Biochemist: We have a nanobody and its target, a ubiquitin-like domain-containing protein from Chloroflexota.

Target: MASIKVIIYDPTGSKKTPVELPGDVPMRRLIPALVSKMGLPTNQGANPITYRLDHRSSGKRLSDDESLADAGVQEDDILSLFPEVTAG

Starting nanobody: QVQLVESGGGLVQPGGSLRLSCAASGFTIIAADMGWYRQAPGKQRELVARFPFRGPPEYADSVKGRFTISGDNAKNTVYLQMNSLKPEDTAVYYCNAEDLVKFRTEKEWDYWGQGTQVTVSS

Computed backbone of the complex, before any changes:
């Protein structure tokens, strides 16, 4: 399984975490694992929080079915993690 | 702090069954490759069953058809159902978790339980 070294920016942009991620795992699985490892909240009151990753160099939001390899993410790329509060 | 706690081991007669549990805390099991390993006296630790993030469960040839790995995400627990046990299955069984997200500031990305003894004897 090929892995990719990237830098994750937290939702505030102040914490920059170098990580190694599997390149062939879709975002629907990778993002929850990342959120869990970073200790980020999954609820705001009664409302669930979901997260997205934005690929900084391309300006593209990674879709749930995409892997990092599918999106063309390269070594040392920056991925920004953003919360979305979903009302349902 | 990641913690893996195995349970369910014991003494059983040949042909019997046991179900091992590995309760995880400090992470969610969906964020890891979970597996079971065993070590018999005088032998090296060997893979028994692995629950890869992608694809079907993987088993050592010696246990295929007899052992089943499964998970319960709500209980954050992985199981090993062991049927048709043989004396050769006697070992300490260890739960292992390998993080899918590897912080490069860390030196280790896998965790081990303390093990549970399984003894298959007449």
């Amino acid at each position: 399984m090929a892995s990719i070294k990237v830098i994750i920016y937290d939702p505030t942009g102040s914490k920059k975490t170098p990580v190694e991620l599997p390149g062939d795992v879709p975002m629907r699985r990778l993002i929850p694992a990342l959120v869990s490892k970073m200790g980020l909240p999954t609820n705001q009151g009664a409302n669930p929080i979901t997260y997205r990753l934005d690929h900084r160099s391309s300006g593209k939001r990674l879709s749930d079915d995409e892997s990092l390899a599918d999106a063309g993410v390269q070594e040392d790329d920056i991925l920004s993690l953003f919360p979305e509060v979903t009302a349902g | 702090q990641v913690q893996l706690v195995e349970s369910g081991g014991g003494l059983v007669q040949p042909g019997g069954s046991l179900r091992l549990s590995c309760a995880a805390s400090g992470f969610t099991i969906i964020a890891a490759d979970m597996g079971w390993y065993r070590q018999a006296p005088g032998k090296q630790r060997e893979l028994v069953a692995r629950f890869p993030f992608r694809g079907p469960p993987e088993y050592a040839d010696s246990v295929k058809g007899r052992f089943t790995i499964s998970g319960d995400n709500a209980k954050n627990t992985v199981y090993l159902q062991m049927n048709s046990l043989k004396p050769e299955d006697t070992a300490v069984y260890y739960c292992n978790a390998e993080d899918l997200v590897k912080f490069r500031t860390e030196k280790e990305w896998d965790y081990w339980g303390q093990g549970t003894q399984v003894t298959v004897s007449s």

How do they fit together?

Structural biologist: Every structure and every gain, loss or tie here is a computational estimate. Numbering runs sequentially along each chain, without an antibody scheme. CDR3 lies along the target's T17 to L21 strand and reaches the helix bearing A33 and K37. CDR2 meets target D24, V25 and R29, while CDR1 touches target A33.

Biochemist: Take K102L and F103Y. Binder K102 makes a backbone hydrogen bond with target E20, and F103 rests on target T17, V19, K37 and M38. What happens to binding?

Structural biologist: It probably deteriorates. No reliable pose emerges, so neither substitution can be singled out.

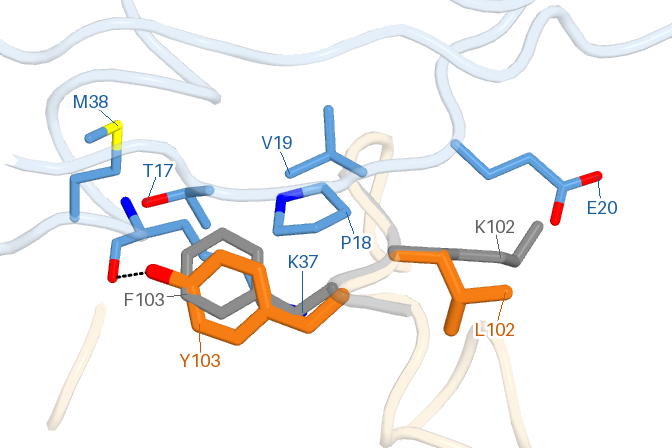
K102L and F103Y near target V19, E20 and K37, with old side chains gray, new ones orange and target residues blue. These views use one predicted model apiece and draw its polar contacts as dashes; only those that persist from model to model count as bonds in the text.

Biochemist: F53 contacts target V25 and R29, while L100 grazes target E20 to P22. Would F53Y with L100M be stronger or weaker?

Structural biologist: Neither, by prediction, so we keep the start. Y53 retains target V25 and a backbone hydrogen bond to R29, and M100 meets target P22. Similar side chains seem tolerated.

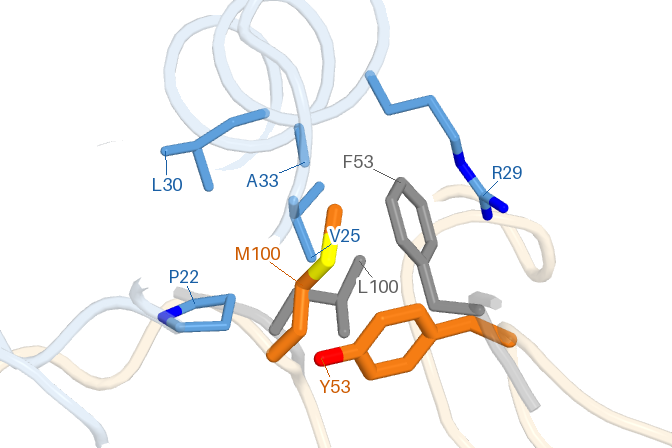
F53Y and L100M near target P22, V25 and R29.

Biochemist: E106 forms a salt bridge with target K37, which Y111 skims. How does E106K with Y111L compare?

Structural biologist: It falls far short in predicted affinity, with no dependable pose. A lysine facing target K37 could turn attraction into repulsion.

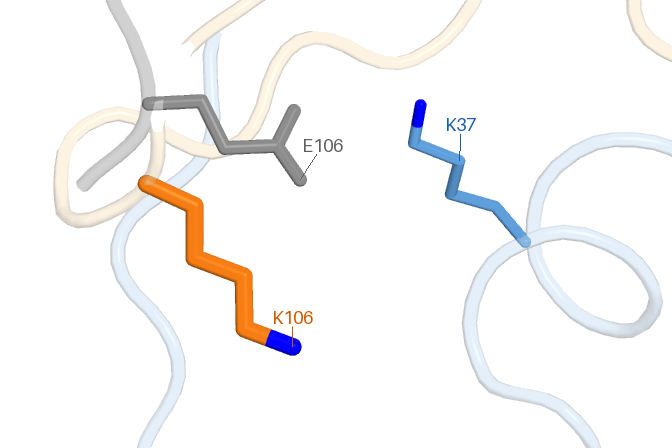
E106K beside target K37.

Biochemist: R104 lies against target K5, P18 and V19, hydrogen bonding to the backbone there. What happens with R104P plus F103L, at the phenylalanine by target V19?

Structural biologist: Binding probably weakens, and the pose is uncertain. Leucine may cover less surface than the ring, but the effects aren't separable.

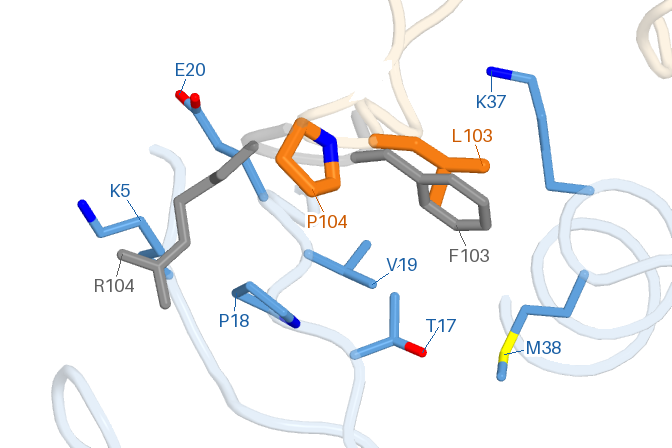
F103L and R104P near target P18, V19 and K37.

Biochemist: Now T28E, R54D, R104P and D110A. T28 grazes target S36, R54 pairs with target D24, R104 holds the strand, and D110 has no steady partner. Stronger or weaker?

Structural biologist: Stronger, by prediction, and all four carry forward. Binder E28 hydrogen bonds to target S36, D54 pairs with target R28, and P104 retains target P18. Binder D33 also gains a salt bridge to target R29. Acids plausibly suit this basic patch, though no single substitution earns the credit.

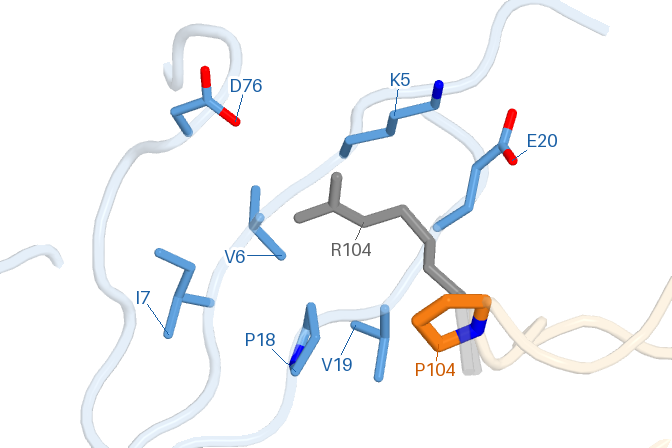
R104P near target K5, P18 and V19.

Biochemist: How do E28D, F53Y, L100I and V101H compare with the best design so far? E28 bonds to target S36, F53 and L100 flank target R29, and V101 nestles among target V19, L21, A33, L34 and K37.

Structural biologist: Predicted binding is far weaker, without a trustworthy pose. Polar, bulky histidine may fit poorly in that hydrophobic pocket.

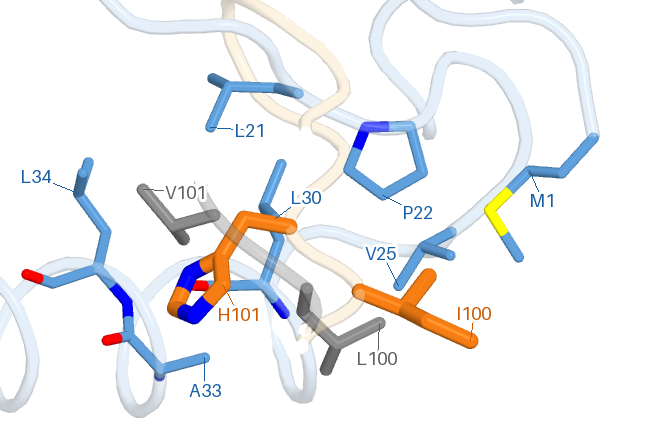
V101H and L100I near target L21, A33 and L34, with the mutant laid onto the earlier pose.

Biochemist: What happens with A31E, D33P, F103K and P104V? A31 skims the target helix, D33 pairs with target R29, and F103 and P104 cover the strand.

Structural biologist: Binding probably drops sharply, and no placement is convincing. Removing the acid and putting lysine near target K37 are both plausible costs.

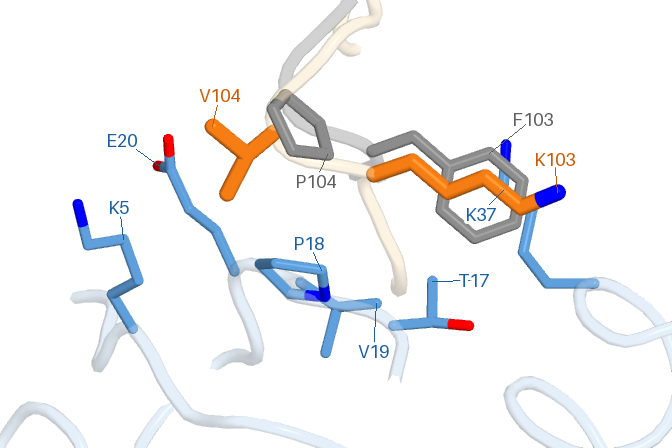
F103K and P104V near target P18, V19 and K37.

Biochemist: L100 leans on target R29 and A33, and W109 on target S3 and E20. Is L100V with W109Y stronger or weaker?

Structural biologist: Comparable in the prediction, and not kept. Both positions lose contact and binder D33 loses its salt bridge, but binder A31 and F53 gain target A33, perhaps compensating.

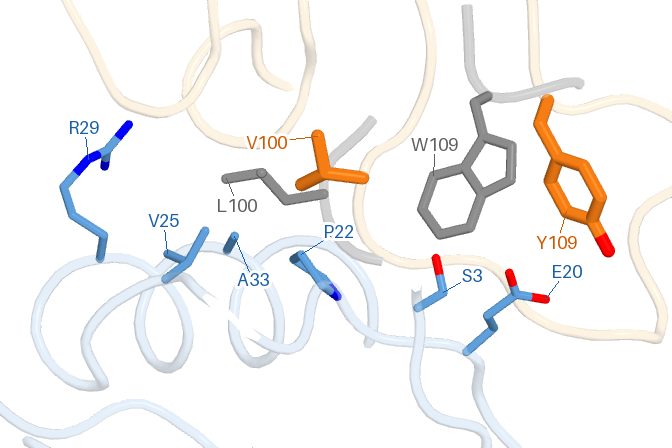
L100V and W109Y near target S3, E20 and A33.

Biochemist: D99 forms a salt bridge with target K37, and K102 bonds to target E20 through the backbone. How does D99S with K102H compare?

Structural biologist: It is predicted to outperform the best design so far, and replaces it. S99 hydrogen bonds to target K37, H102 keeps the backbone bond, and W109 leaves the target. These contacts don't explain the gain.

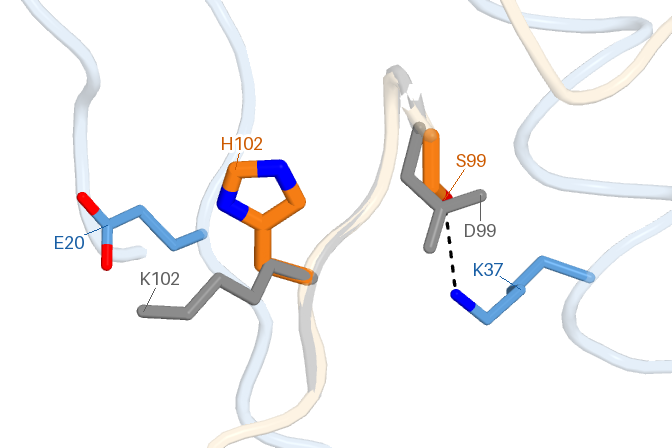
D99S and K102H beside target E20 and K37.

Biochemist: What happens with I29V, A32Q, L100V and F103Y? I29 grazes target R29, A32 bonds to it through the backbone, L100 rests against it, and F103 covers target T17, V19 and K37.

Structural biologist: Binding probably declines. Y103 adds a hydrogen bond to target K37's backbone, but binder E28, I30 and Q32 lose contacts with the helix. A loosened CDR1 may be the cost.

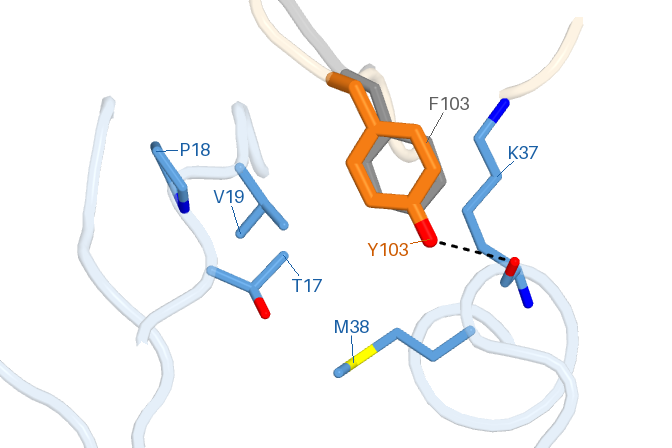
F103Y near target T17, V19 and K37.

Biochemist: D54 now touches target P26, and L100 target R29 and A33. Would D54E with L100F be stronger or weaker?

Structural biologist: Much weaker, as modelled. E54 pairs with target R28 and F100 adds target P22 and L30, yet binder E28 and A32 lose hydrogen bonds and V101 loses target V19. The larger side chains may displace their neighbours.

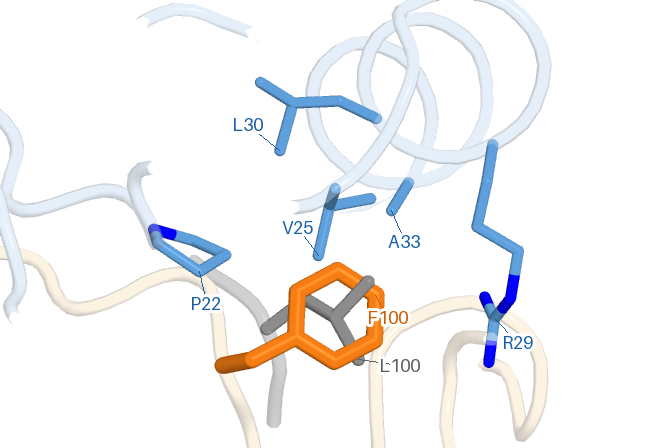
L100F near target P22, R29 and L30.

Biochemist: How does D54R with E106D compare, changing the partners of target P26 and K37?

Structural biologist: It falls well short in the prediction. R54 returns to target D24 and D106 keeps the salt bridge, but binder V101 loses target V19. Arginine near the target's arginines, or a shorter acid, might shift the fit.

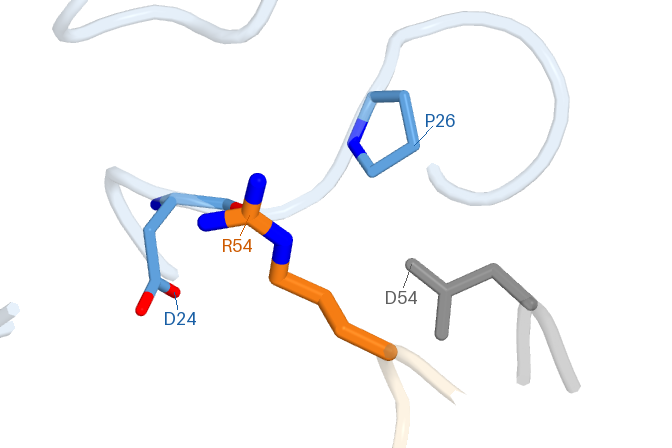
D54R near target D24 and P26, with the old binder laid onto the new pose.

Biochemist: What happens with E28R, D54L, S99A and L100I? The old residues touch target S36, P26, K37 and R29, respectively.

Structural biologist: Binding probably suffers badly. L54 and I100 find hydrophobic contacts, but the hydrogen bonds from positions 28 and 99 vanish, along with CDR1's backbone bonds to target R29. Losing acids may hurt beside this basic helix.

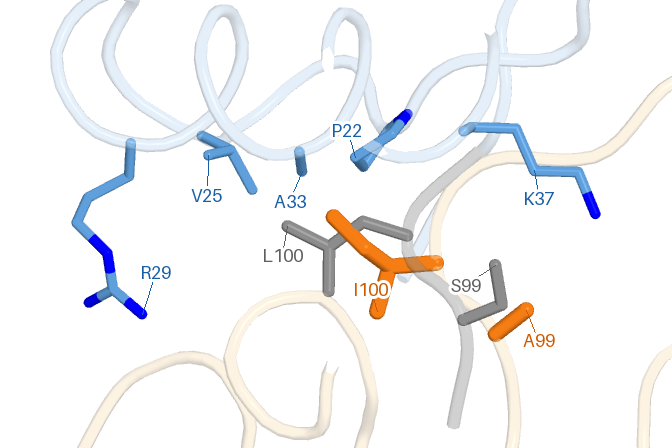
S99A and L100I near target P22, R29 and K37.

Biochemist: Are I29L, I30P, S99Y and L100R together stronger or weaker? I29 skims target R29, I30 and L100 engage it, and S99 bonds to target K37.

Structural biologist: Far weaker by prediction, with no settled pose. Proline could distort CDR1, and R100 could repel target R29.

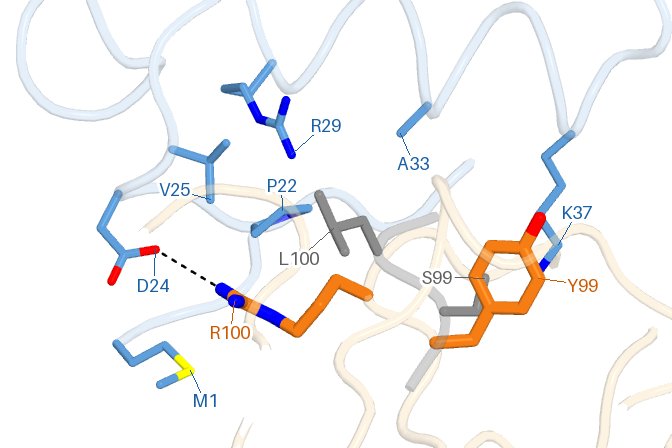
S99Y and L100R near target R29, A33 and K37.

Biochemist: How do A31P, S99D, V101I and F103Y compare? A31 brushes the target helix, V101 fills the pocket, and S99 and F103 meet target K37.

Structural biologist: Predicted affinity is far lower. D99 restores its salt bridge and Y103 adds a hydrogen bond, but I101 trades target V19 for L30, and binder E28 and I30 lose their grip. Extra bonds near target K37 apparently cannot offset that.

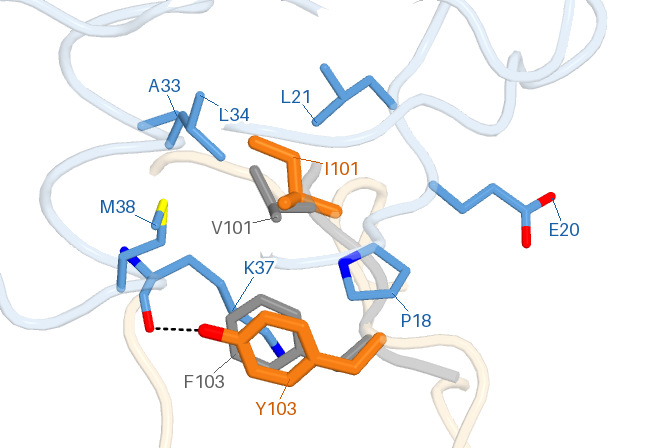
V101I and F103Y near target L21, L34 and K37.

Biochemist: What happens with F53E, L100I, V101A and E106L? F53 and L100 contact target R29, V101 occupies the pocket, and E106 pairs with target K37.

Structural biologist: Binding probably falls steeply. I100 gains contacts, but A101 reaches only target A33, E53 hardly meets target R29, and the salt bridge to K37 disappears. An underfilled pocket likely contributes.

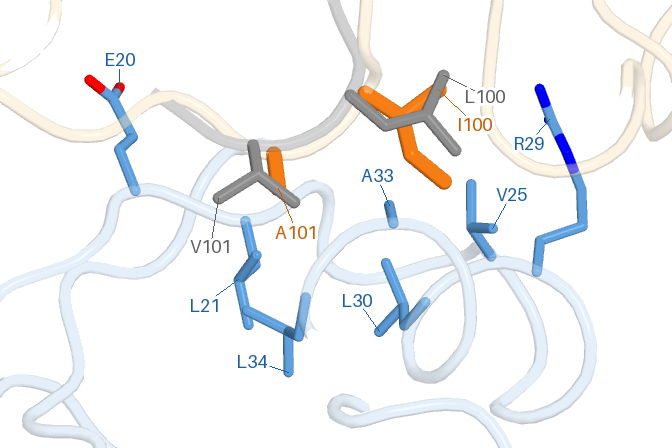
L100I and V101A near target L21, A33 and L34.

Biochemist: I30 touches target P32 and bonds through the backbone to target R29, while D54 meets target P26. Is I30L with D54E stronger or weaker?

Structural biologist: Much weaker, as computed. E54 retains target P26, while L30 loses target P32 and the hydrogen bond. Isoleucine's shape may matter, although D54E appears in another poor mutant too.

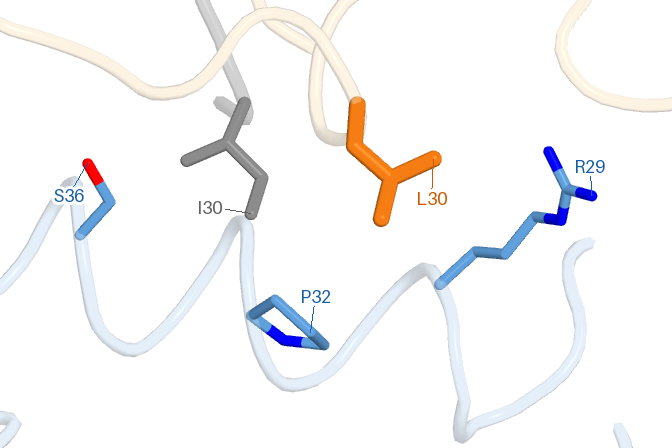
I30L near target R29, P32 and S36.

Biochemist: A31 lightly touches target R29, A33 and S36, and P104 sits on target P18. How does A31L with P104V compare?

Structural biologist: Far below in predicted affinity, with no credible pose. Leucine may crowd the helix, or CDR3 may miss proline's rigidity.

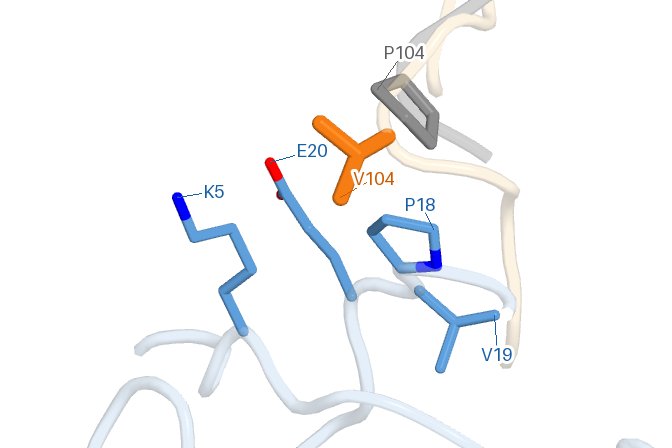
P104V near target P18 and V19.

Biochemist: Neither P52 nor W109 has a steady target contact. What happens with P52L and W109Y?

Structural biologist: Binding probably improves greatly, and both are kept. Neither new residue holds the target, but binder F53 takes over target P26 from D54, and H102 settles against target E20. The effect seems indirect, perhaps through loop shape. W109Y earlier gave a tie alongside L100V, so the credit is unresolved.

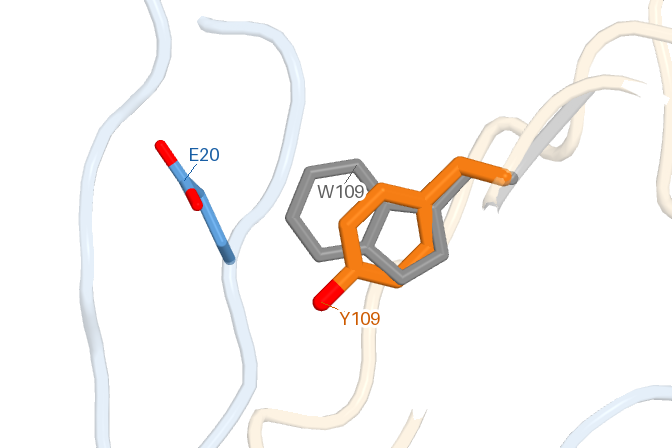
W109Y near target E20.

Biochemist: Which design is best overall?

Structural biologist: That one, with a confidently modelled interface and far better predicted binding than the start. It carries T28E, P52L, R54D, D99S, K102H, R104P, W109Y and D110A.

Final nanobody: QVQLVESGGGLVQPGGSLRLSCAASGFEIIAADMGWYRQAPGKQRELVARFLFDGPPEYADSVKGRFTISGDNAKNTVYLQMNSLKPEDTAVYYCNAESLVHFPTEKEYAYWGQGTQVTVSS

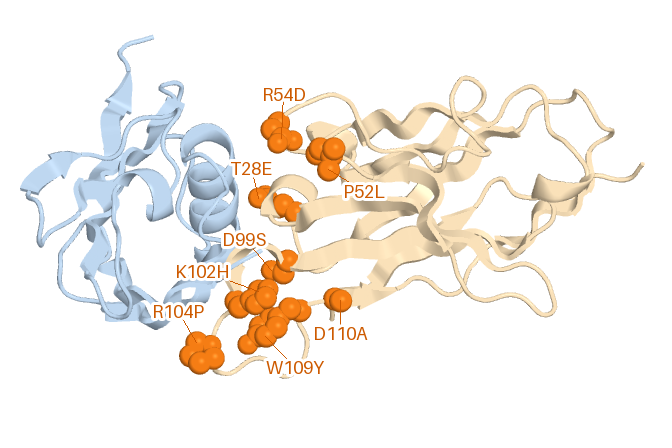
The final complex, with the target pale blue, the binder pale orange and side chains differing from the start as orange spheres.

Biochemist: What does this target want from a binder?

Structural biologist: The predictions favor a hydrophobic CDR3 core: valine at 101 in the pocket between strand and helix, a moderate nonpolar residue at 100, and phenylalanine at 103 over target T17 and V19. H102 pairs with target E20's backbone, and P104 covers target P18.

Around that core, they favor acidic or small polar partners for the helix: binder E28 for target S36, D33 for target R29, and S99 and E106 for target K37. Binder I30 and A32 hold target R29 through backbone bonds, with an aromatic at 53 alongside and aspartate at 54. Leucine at 52 with tyrosine at 109 seems to help indirectly.

They disfavor positive charges facing target R29 or K37, resizing V101, and gaining contacts at the expense of CDR1's hold on the helix. Since the substitutions come in groups, each single preference remains an inference.